User: What surface does this minibinder cover on its target, a bacterial aliphatic sulfonate ABC transporter substrate-binding protein?

Target: MKKILLTTLFSALLSSGLAHADDKTLDISYVKSPFNLQMIVMKEHNLLEKQAESLGLNVEWHEITSGAKQAQALASGDLDIAGVMNTSSVLMSNSEGNPVMIIAGVSRPTDTFAIVGAKNGVNSIAGLKGKKIAGPKGTVLHQTLVAALVKNGLSMNDVQFVQMDLPQAFAALQSSQVDAALLAATMVIKAEQEGAKVLTTASGLVVPKLVMASSDKVVKKHPNWIKVVIAAHDEASTWIEKNQSEAIALGAKVQGISVEDAQKLYNRSHFTQRLNQDDITSMKEDIQFMIENGMIRNEIDVSNIVLPQAMEQ

Starting binder: MTSEEKIELVFNFQMNAAEMIEMLGTPLRMDGPNGEEIENAFRYIAKEAYHLTDEETEVVIERIEEFIAER

A model of the two together, with the target as the first chain:
């Protein structure tokens, strides 16, 4: 009953506000989790606002973090910039006829995603033969498990895979109901603290990719907006490199986590500013995985959705 | 730590994972067919991993439900 009332009120307010897309306002999503440090520094230091002064732009930040909701907001004009999206969400949106464009790289968080073995259980991926593994199907975590098993001479047919979302998989692992779980970010850290074992990360198996995105409409109409956003992103990245300890402390404060945990997430995030050709190849592989798992129906030409300025050199 | 500080810590831990799930795919839904199992997992984490009292746990769960419903 309370949820229905909040949803109705929220929907009414959103409908009233949606008619006010403004050529003088740049609407950007603020996506700080799990540890998007360039986004945090950009917002906390007003770097985008300073760049946007040259164009007379007002910057508005929106807490819209879902890839699907960011893509929808780009389509409606409620957002001009999706601050951070997973490339899988970019691909899904394009497959549905919503032309989301990649404008910059953010990270390759290969070490943020892990296959975690229960305390006092298996010690290797090869040891998972005949074991029960919990995690979310159709995700980069599922893809990581498939790749890890194949690398060890196994397949999904050699394990008992049980579909669970991350909170359920974490709880099942820590209560010894499963032998391993597919976990991410702070749940990996907490599981390790409780004596669980990281069997592998996505490193050397799958390349998760986080990116900044926009609509094809904004890219065509406002190429100078894209330029100032990239400049602010690059400025944040440079500042983080030169001020690592201070940046990590700021990230910890904003995320409500310890500096020690923020340091771990920093080390696992593998921040970048641009995509390279290996990312393009990896996205083509991701498309095949997504087709196999019914996430998209059509092939996508990756070259049509990545801006030249998003690429290295 | 005060009860409020513990509640905030546990809320942030769980919402970091929930936002990661949204970035990986479909957002968490507490009102869907798996909603009770998801809520039970959040309760387990609060009580068994972070040792919150029953009262503290109910505050965390209310905050999670409100956070997810507003998104």
């Amino acid at each position: 009953m309370k949820k229905i009332l909040l949803t109705t009120l929220f929907s009414a307010l959103l409908s009233s506000g949606l008619a006010h897309a403004d050529d003088k306002t740049l609407d950007i999503s603020y996506v700080k989790s799990p540890f998007n440090l360039q986004m945090i520094v950009m917002k906390e230091h007003n770097l985008l606002e300073k760049q946007a002064e040259s164009l007379g732009l007002n910057v508005e930040w929106h807490e819209i973090t879902s890839g699907a909701k960011q893509a929808q907001a780009l389509a409606s004009g409620d957002l001009d910039i999706a601050g951070v999206m997973n490339t899988s969400s970019v691909l899904m949106s394009n497959s549905e006829g919503n032309p989301v464009m990649i404008i910059a790289g953010v990270s390759r968080p290969t070490d943020t995603f892990a296959i975690v073995g229960a305390k006092n259980g298996v010690n290797s991926i090869a040891g998972l033969k005949g074991k029960k593994i919990a995690g979310p199907k159709g995700t980069v975590l599922h893809q990581t498990l498939v790749a890890a098993l194949v690398k060890n001479g196994l397949s999904m047919n050699d394990v008992q895979f049980v579909q669970m979302d991350l909170p359920q998989a974490f709880a099942a692992l820590q209560s010894s109901q499963v032998d391993a779980a597919l976990l991410a970010a702070t749940m990996v850290i907490k599981a390790e603290q409780e004596g669980a074992k990281v069997l592998t990360t996505a490193s050397g198996l799958v390349v998760p990719k986080l990116v900044m995105a926009s609509s094809d409409k904004v890219v065509k109409k406002h190429p100078n907006w894209i330029k100032v956003v990239i400049a602010a992103h690059d400025e944040a990245s440079t500042w983080i490199e030169k001020n690592q300890s201070e940046a990590i402390a700021l990230g910890a404060k904003v995320q409500g986590i310890s500096v020690e945990d923020a340091q771990k997430l920093y080390n696992r995030s593998h921040f970048t500013q641009r995509l390279n050709q290996d990312d393009i190849t990896s996205m083509k592989e991701d498309i095949q995985f997504m087709i196999e798992n019914g996430m998209i129906r059509n092939e996508i030409d990756v070259s049509n959705i990545v801006l030249p300025q998003a690429m290295e050199q | 730590m005060t009860s409020e500080e513990k509640i905030e810590l546990v809320f942030n831990f769980q919402m970091n994972a929930a936002e990661m799930i949204e970035m990986l795919g479909t957002p968490l839904r507490m009102d869907g067919p798996n909603g009770e199992e998801i809520e039970n997992a959040f309760r387990y984490i609060a009580k068994e991993a972070y040792h919150l009292t029953d009262e503290e746990t109910e505050v965390v769960i209310e905050r999670i439900e409100e956070f997810i419903a507003e998104r």

Model: The binder's first two helices cover a largely nonpolar patch formed by target L166, P167, F170 and M187, bordered by Q168 and K190. The first helix also reaches target F113 and the loops carrying S33, P34, T65 and N86. All structures and outcomes here are computed predictions, not measurements.

User: Is E19->K predicted to bind better than the start, worse, or the same?

Model: Worse. E19, on the binder's first helix, hydrogen bonds to target S33 and rests against it. The lysine variant cannot be placed reliably, so repulsion from nearby target K32 is only a possible cause. The start remains the current lead.

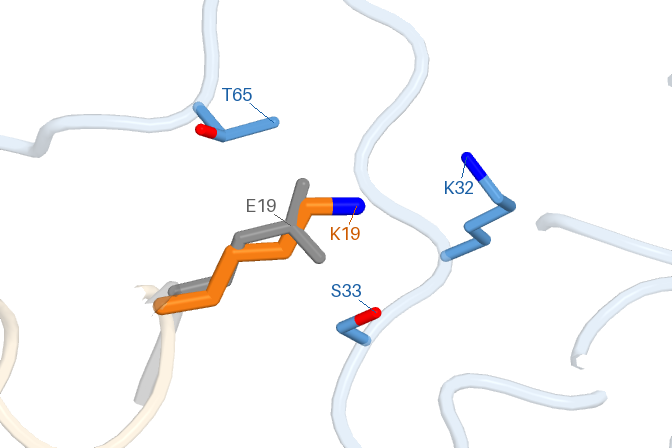
E19->K overlaid on the earlier pose near target K32, S33 and T65, with the old side chain gray, the new one orange and target residues blue. The close-ups each come from a single predicted structure, whose polar contacts are dashed; some don't hold up in repeat predictions, and the text doesn't count them.

User: Give me a call on E22->H + A41->N: keep, cut, or indifferent?

Model: Cut; predicted binding worsens sharply. Binder E22 hydrogen bonds to target T65 and touches S66, while binder A41, on the second helix, fits against target P167 and Q168. This design has no dependable pose, and either replacement could be responsible.

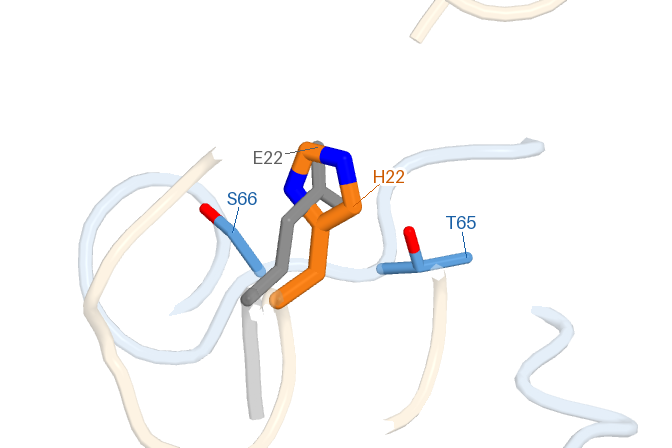
E22->H beside target T65 and S66.

User: Categorise Y50->E: is it expected to enhance affinity, reduce it, or be neutral?

Model: It is expected to reduce it greatly. Binder Y50 lies against target K190. Glutamate might seem a natural partner for lysine, but no reliable complex emerges, which suggests the ring's packing matters more than an opposite charge.

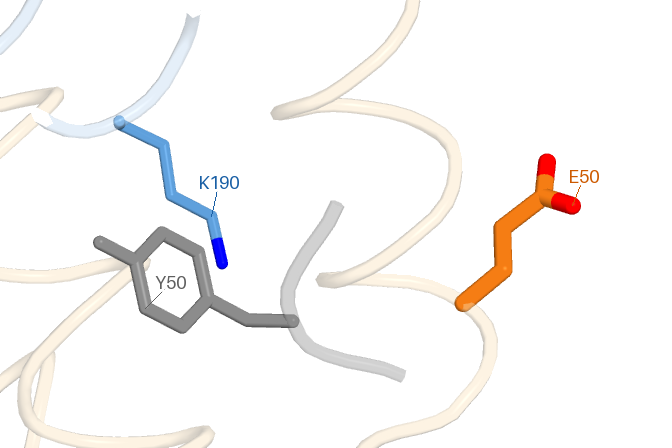
Y50->E overlaid on the earlier pose beside target K190.

User: What happens to predicted affinity when A49->V is introduced?

Model: It rises, making this design the current lead. Binder A49 offers a backbone hydrogen bond to target K190, whereas valine nestles among target F170, Q174, K190 and E194, probably filling space that alanine leaves empty. Elsewhere, binder N16 gains a hydrogen bond to the target's Q255 backbone and binder E19 a salt bridge to target K32, while binder R71 loses its backbone bond to target K69.

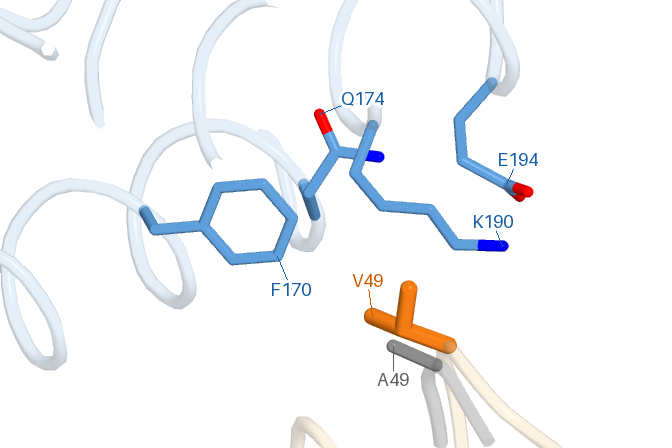
A49->V among target F170, Q174, K190 and E194.

User: Is modelled binding preserved, improved, or reduced following V49->W?

Model: Greatly reduced. Valine's fit around target F170 and K190 gives way to an uncertain pose. Tryptophan is probably too large for that space.

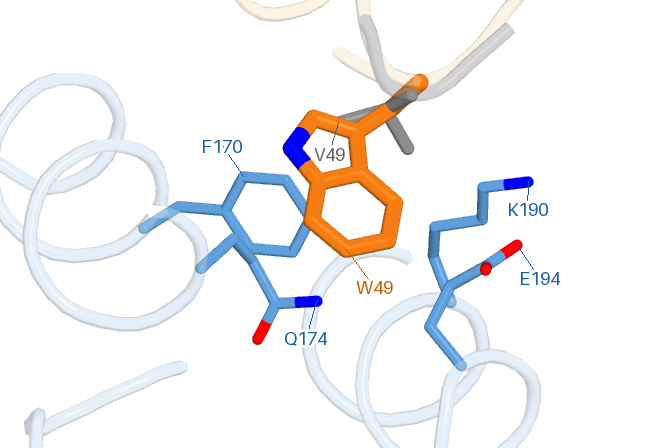
V49->W among target F170, Q174, K190 and E194.

User: Can N12->F + M23->E be regarded as beneficial?

Model: No, it is predicted to be highly detrimental. Binder N12 touches target G256, and binder M23 lies against target P34 and L210, its backbone bonding to N86. Putting a charge among nonpolar neighbours may be costly, but without a trustworthy pose or separate designs, neither replacement can be singled out.

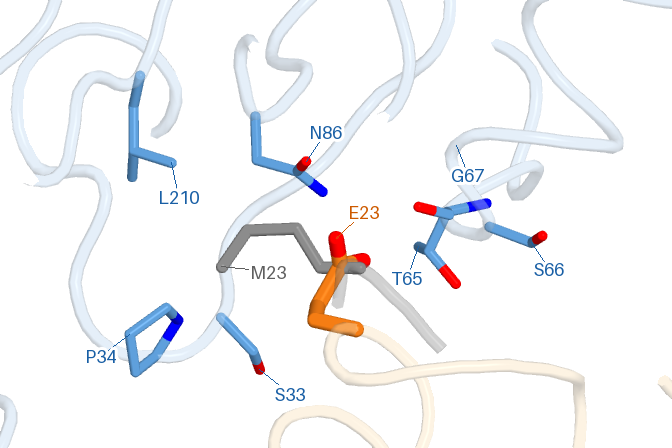
M23->E overlaid on the earlier pose near target P34, N86 and L210.

User: Does F42->I + V49->H come out better than the current lead, worse, or the same?

Model: Far worse in the predictions. Binder F42 covers target P167, and binder V49 occupies the space beside target F170. The new design has no well-defined placement. Losing the phenyl ring or introducing a larger, more polar histidine could each disturb the second helix's fit.

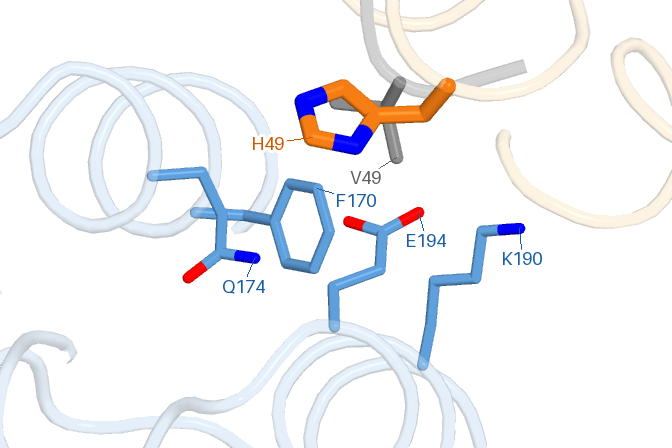
V49->H among target F170, Q174, K190 and E194.

User: What is your call on A17->I + I38->V?

Model: Keep; predicted binding improves greatly, and both enter the current lead. Binder A17 touches only target M187, while isoleucine also reaches P167. Binder I38 leans on target Q168, whereas valine merely grazes that area. Binder L24 also gains contact with target L166, though binder Y44 loses a hydrogen bond to target Q174. Fuller nonpolar packing is a plausible cause, but the credit belongs to the pair.

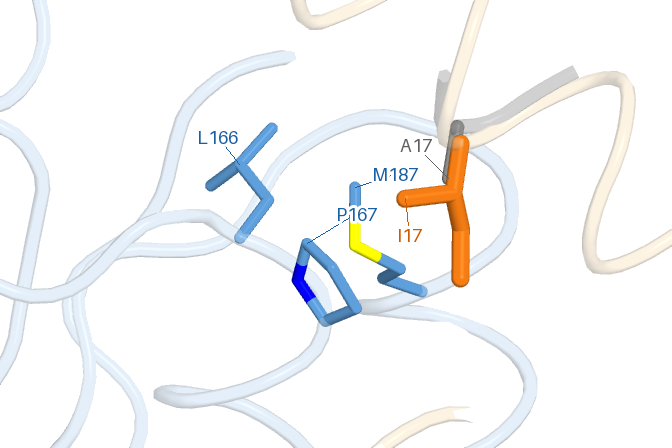
A17->I beside target L166, P167 and M187.

User: How would you categorise R71->Y?

Model: As affinity-reducing, by prediction. R71, the binder's last residue, hydrogen bonds to target T65 and, through its backbone, to K69. Tyrosine keeps only the backbone bond, and binder E22 also loses its bond to target T65. Those polar losses may explain the drop.

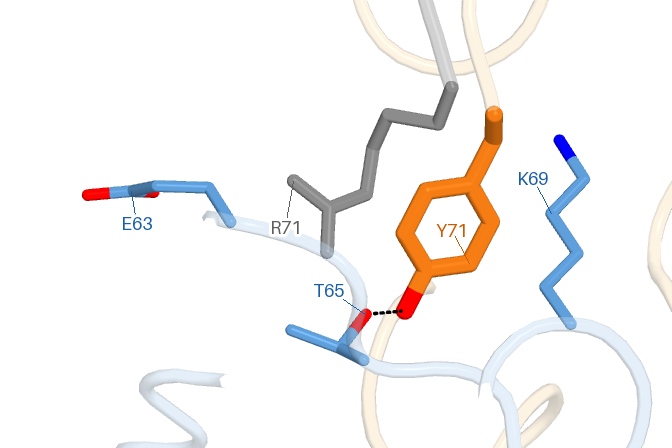
R71->Y near target E63, T65 and K69.

User: What happens to affinity with N16->T?

Model: Computed affinity falls steeply. Binder N16 hydrogen bonds to the backbone of target Q255; threonine bonds to target T186 instead. The shorter side chain apparently cannot reach the original partner, and the new bond does not seem to compensate.

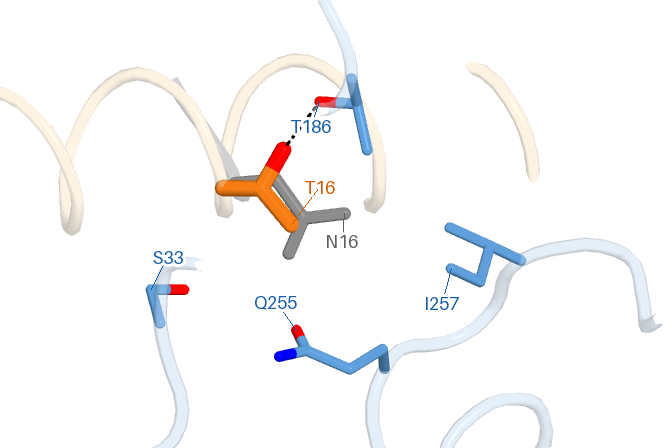
N16->T near target S33, T186, Q255 and I257.

User: Is binding preserved, improved, or reduced following M23->F + L24->E?

Model: Predicted binding is roughly preserved, so the current lead stands. Binder F23 retains methionine's contacts with target P34 and L210 and adds V31, V84 and M85, but loses F113 and the backbone bond to N86. Binder L24 sits against target F113, T139 and L166, whereas glutamate only skims the surface. Gains and losses may cancel.

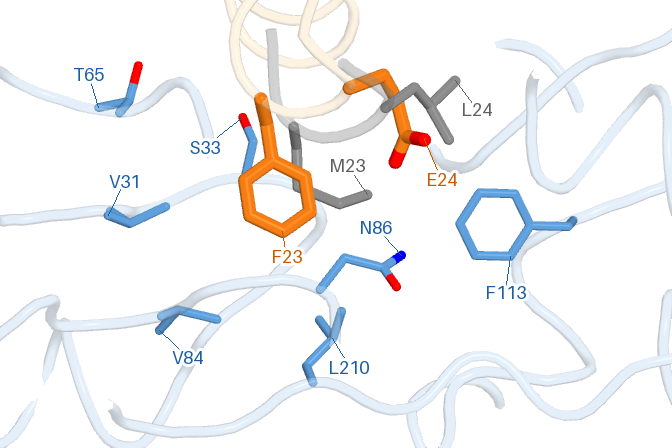
M23->F + L24->E near target V31, V84, N86, F113 and L210.

User: Is M15->R + E19->L beneficial for engaging the target?

Model: Yes, it is predicted to be, and both join the current lead. Binder M15 has no consistent contact, while arginine hydrogen bonds to the target's Q255 backbone. Leucine gives up binder E19's bonds to target K32 and S33 and hardly touches the surface, but it removes a negative charge near target E63. The new bond, the relieved repulsion, or both could account for the gain.

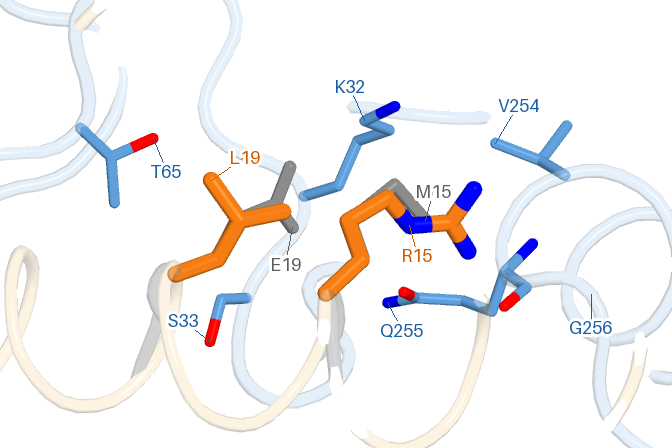
M15->R + E19->L near target K32, S33, T65 and Q255.

User: Is A41->L + R71->N better, worse, or the same for binding?

Model: Much worse, as modelled, with no reliable pose. Binder A41 sits close against target P167 and Q168, and binder R71 bonds to target T65 and K69. Both designs that enlarge A41 fare badly, hinting at limited room, though each carries a second replacement.

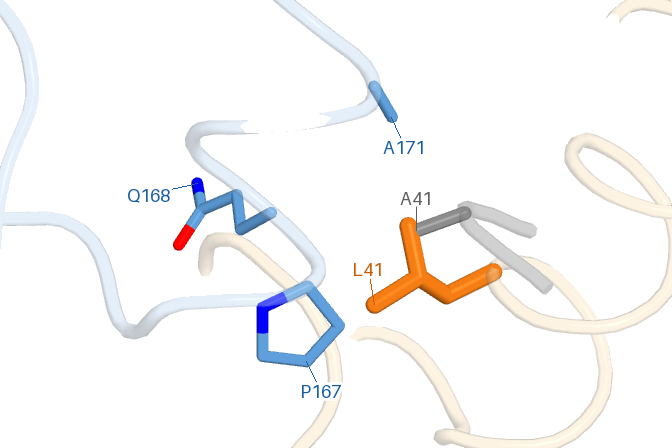
A41->L beside target P167, Q168 and A171.

User: Keep, cut, or indifferent for P27->T?

Model: Cut; expected binding worsens greatly. P27, in a binder loop, rests on target S66 and K69, while threonine just brushes S66. Some contacts return elsewhere, but binder N16 loses its bond to target Q255. Proline's rigidity may help position the loop and adjoining helix.

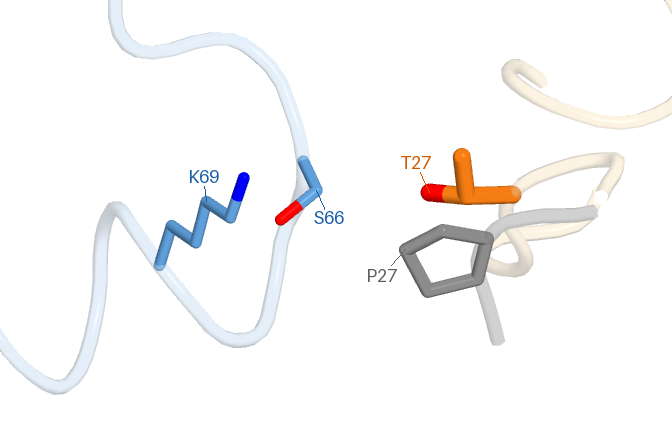
P27->T beside target S66 and K69.

User: Which category does R29->K fall into?

Model: Affinity-neutral, according to the prediction. Neither side chain makes lasting contact with the target from this binder loop, and the charge is unchanged. The current lead keeps arginine.

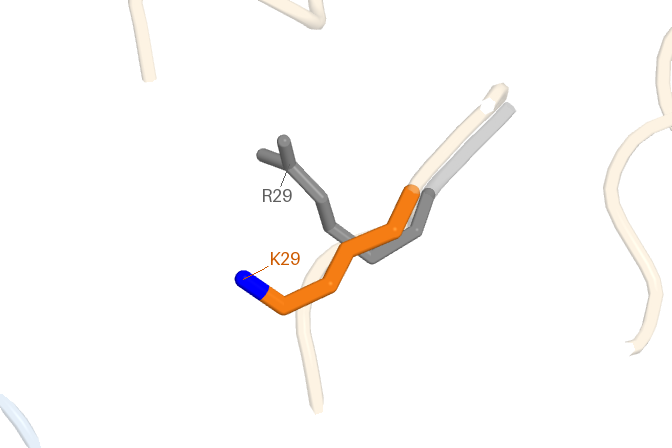
R29->K, with no target residue close enough to draw.

User: What does I21->S do to affinity?

Model: Predicted affinity rises, and this design becomes the current lead. Binder I21 presses on target L166 and P167, which serine scarcely reaches, so the local contacts do not explain the gain. However, binder M20 gains contact with target F113, and binder L24 with target T139 and L166. A smaller residue may let these neighbours settle closer.

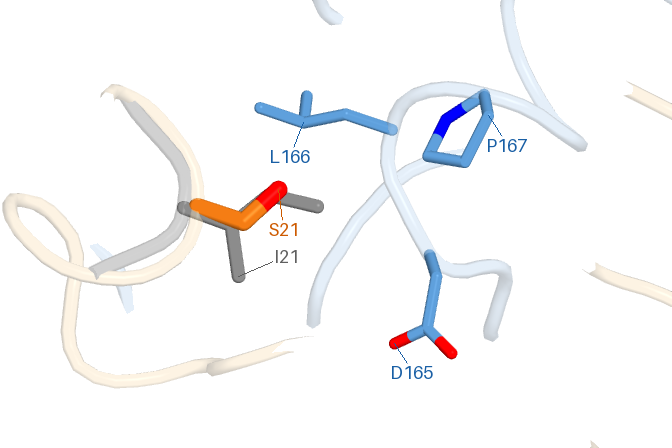
I21->S beside target D165, L166 and P167.

User: Is binding preserved, improved, or reduced after N16->Q?

Model: Modelled binding is preserved, and the current lead keeps asparagine. Glutamine retains the bond to the target's Q255 backbone and adds one to T186 without clear benefit. Together with the threonine design, this suggests that Q255 is the partner that matters.

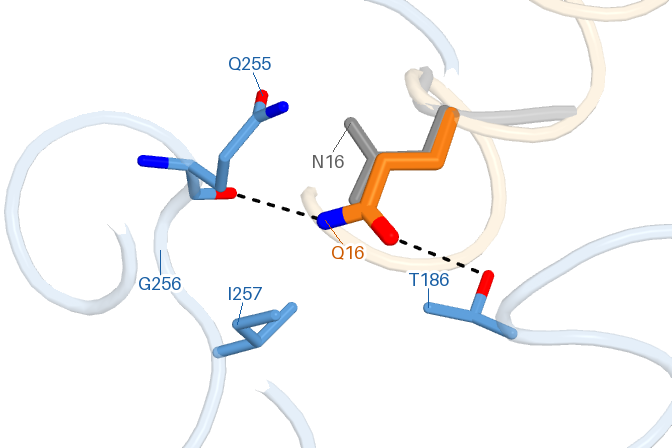
N16->Q near target T186, Q255, G256 and I257.

User: Which design is best overall?

Model: The one carrying M15->R + A17->I + E19->L + I21->S + I38->V + A49->V. It is predicted to bind far better than the start, with a confidently modelled interface.

Its sequence: MTSEEKIELVFNFQRNIALMSEMLGTPLRMDGPNGEEVENAFRYIAKEVYHLTDEETEVVIERIEEFIAER

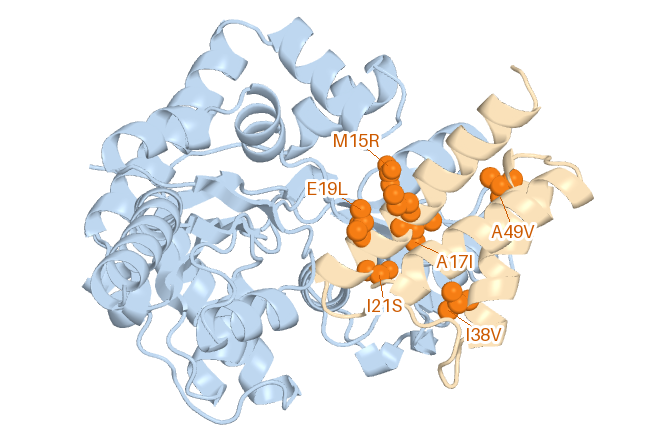
The final complex, with the target pale blue, the binder pale orange and side chains that differ from the start as orange spheres.

User: What does this target want from a binder?

Model: The predictions favor well-fitted nonpolar side chains over target L166, P167, F170 and M187, supplied by binder F13, I17, M20, F42 and I45. Beside target K190, they favor valine at binder position 49 and tyrosine at 50. At the edge, they favor hydrogen-bond donors that reach the target's Q255 backbone: asparagine or glutamine at binder position 16, and possibly arginine at 15. Within the binder, they also prefer a small serine at 21, proline at 27 and arginine at 71.

They disfavor lysine at binder position 19, threonine at 16 or 27, tryptophan at 49 and glutamate at 50. Enlarging binder A41 or putting a charge at 23 also looks risky, although that evidence comes only from paired replacements.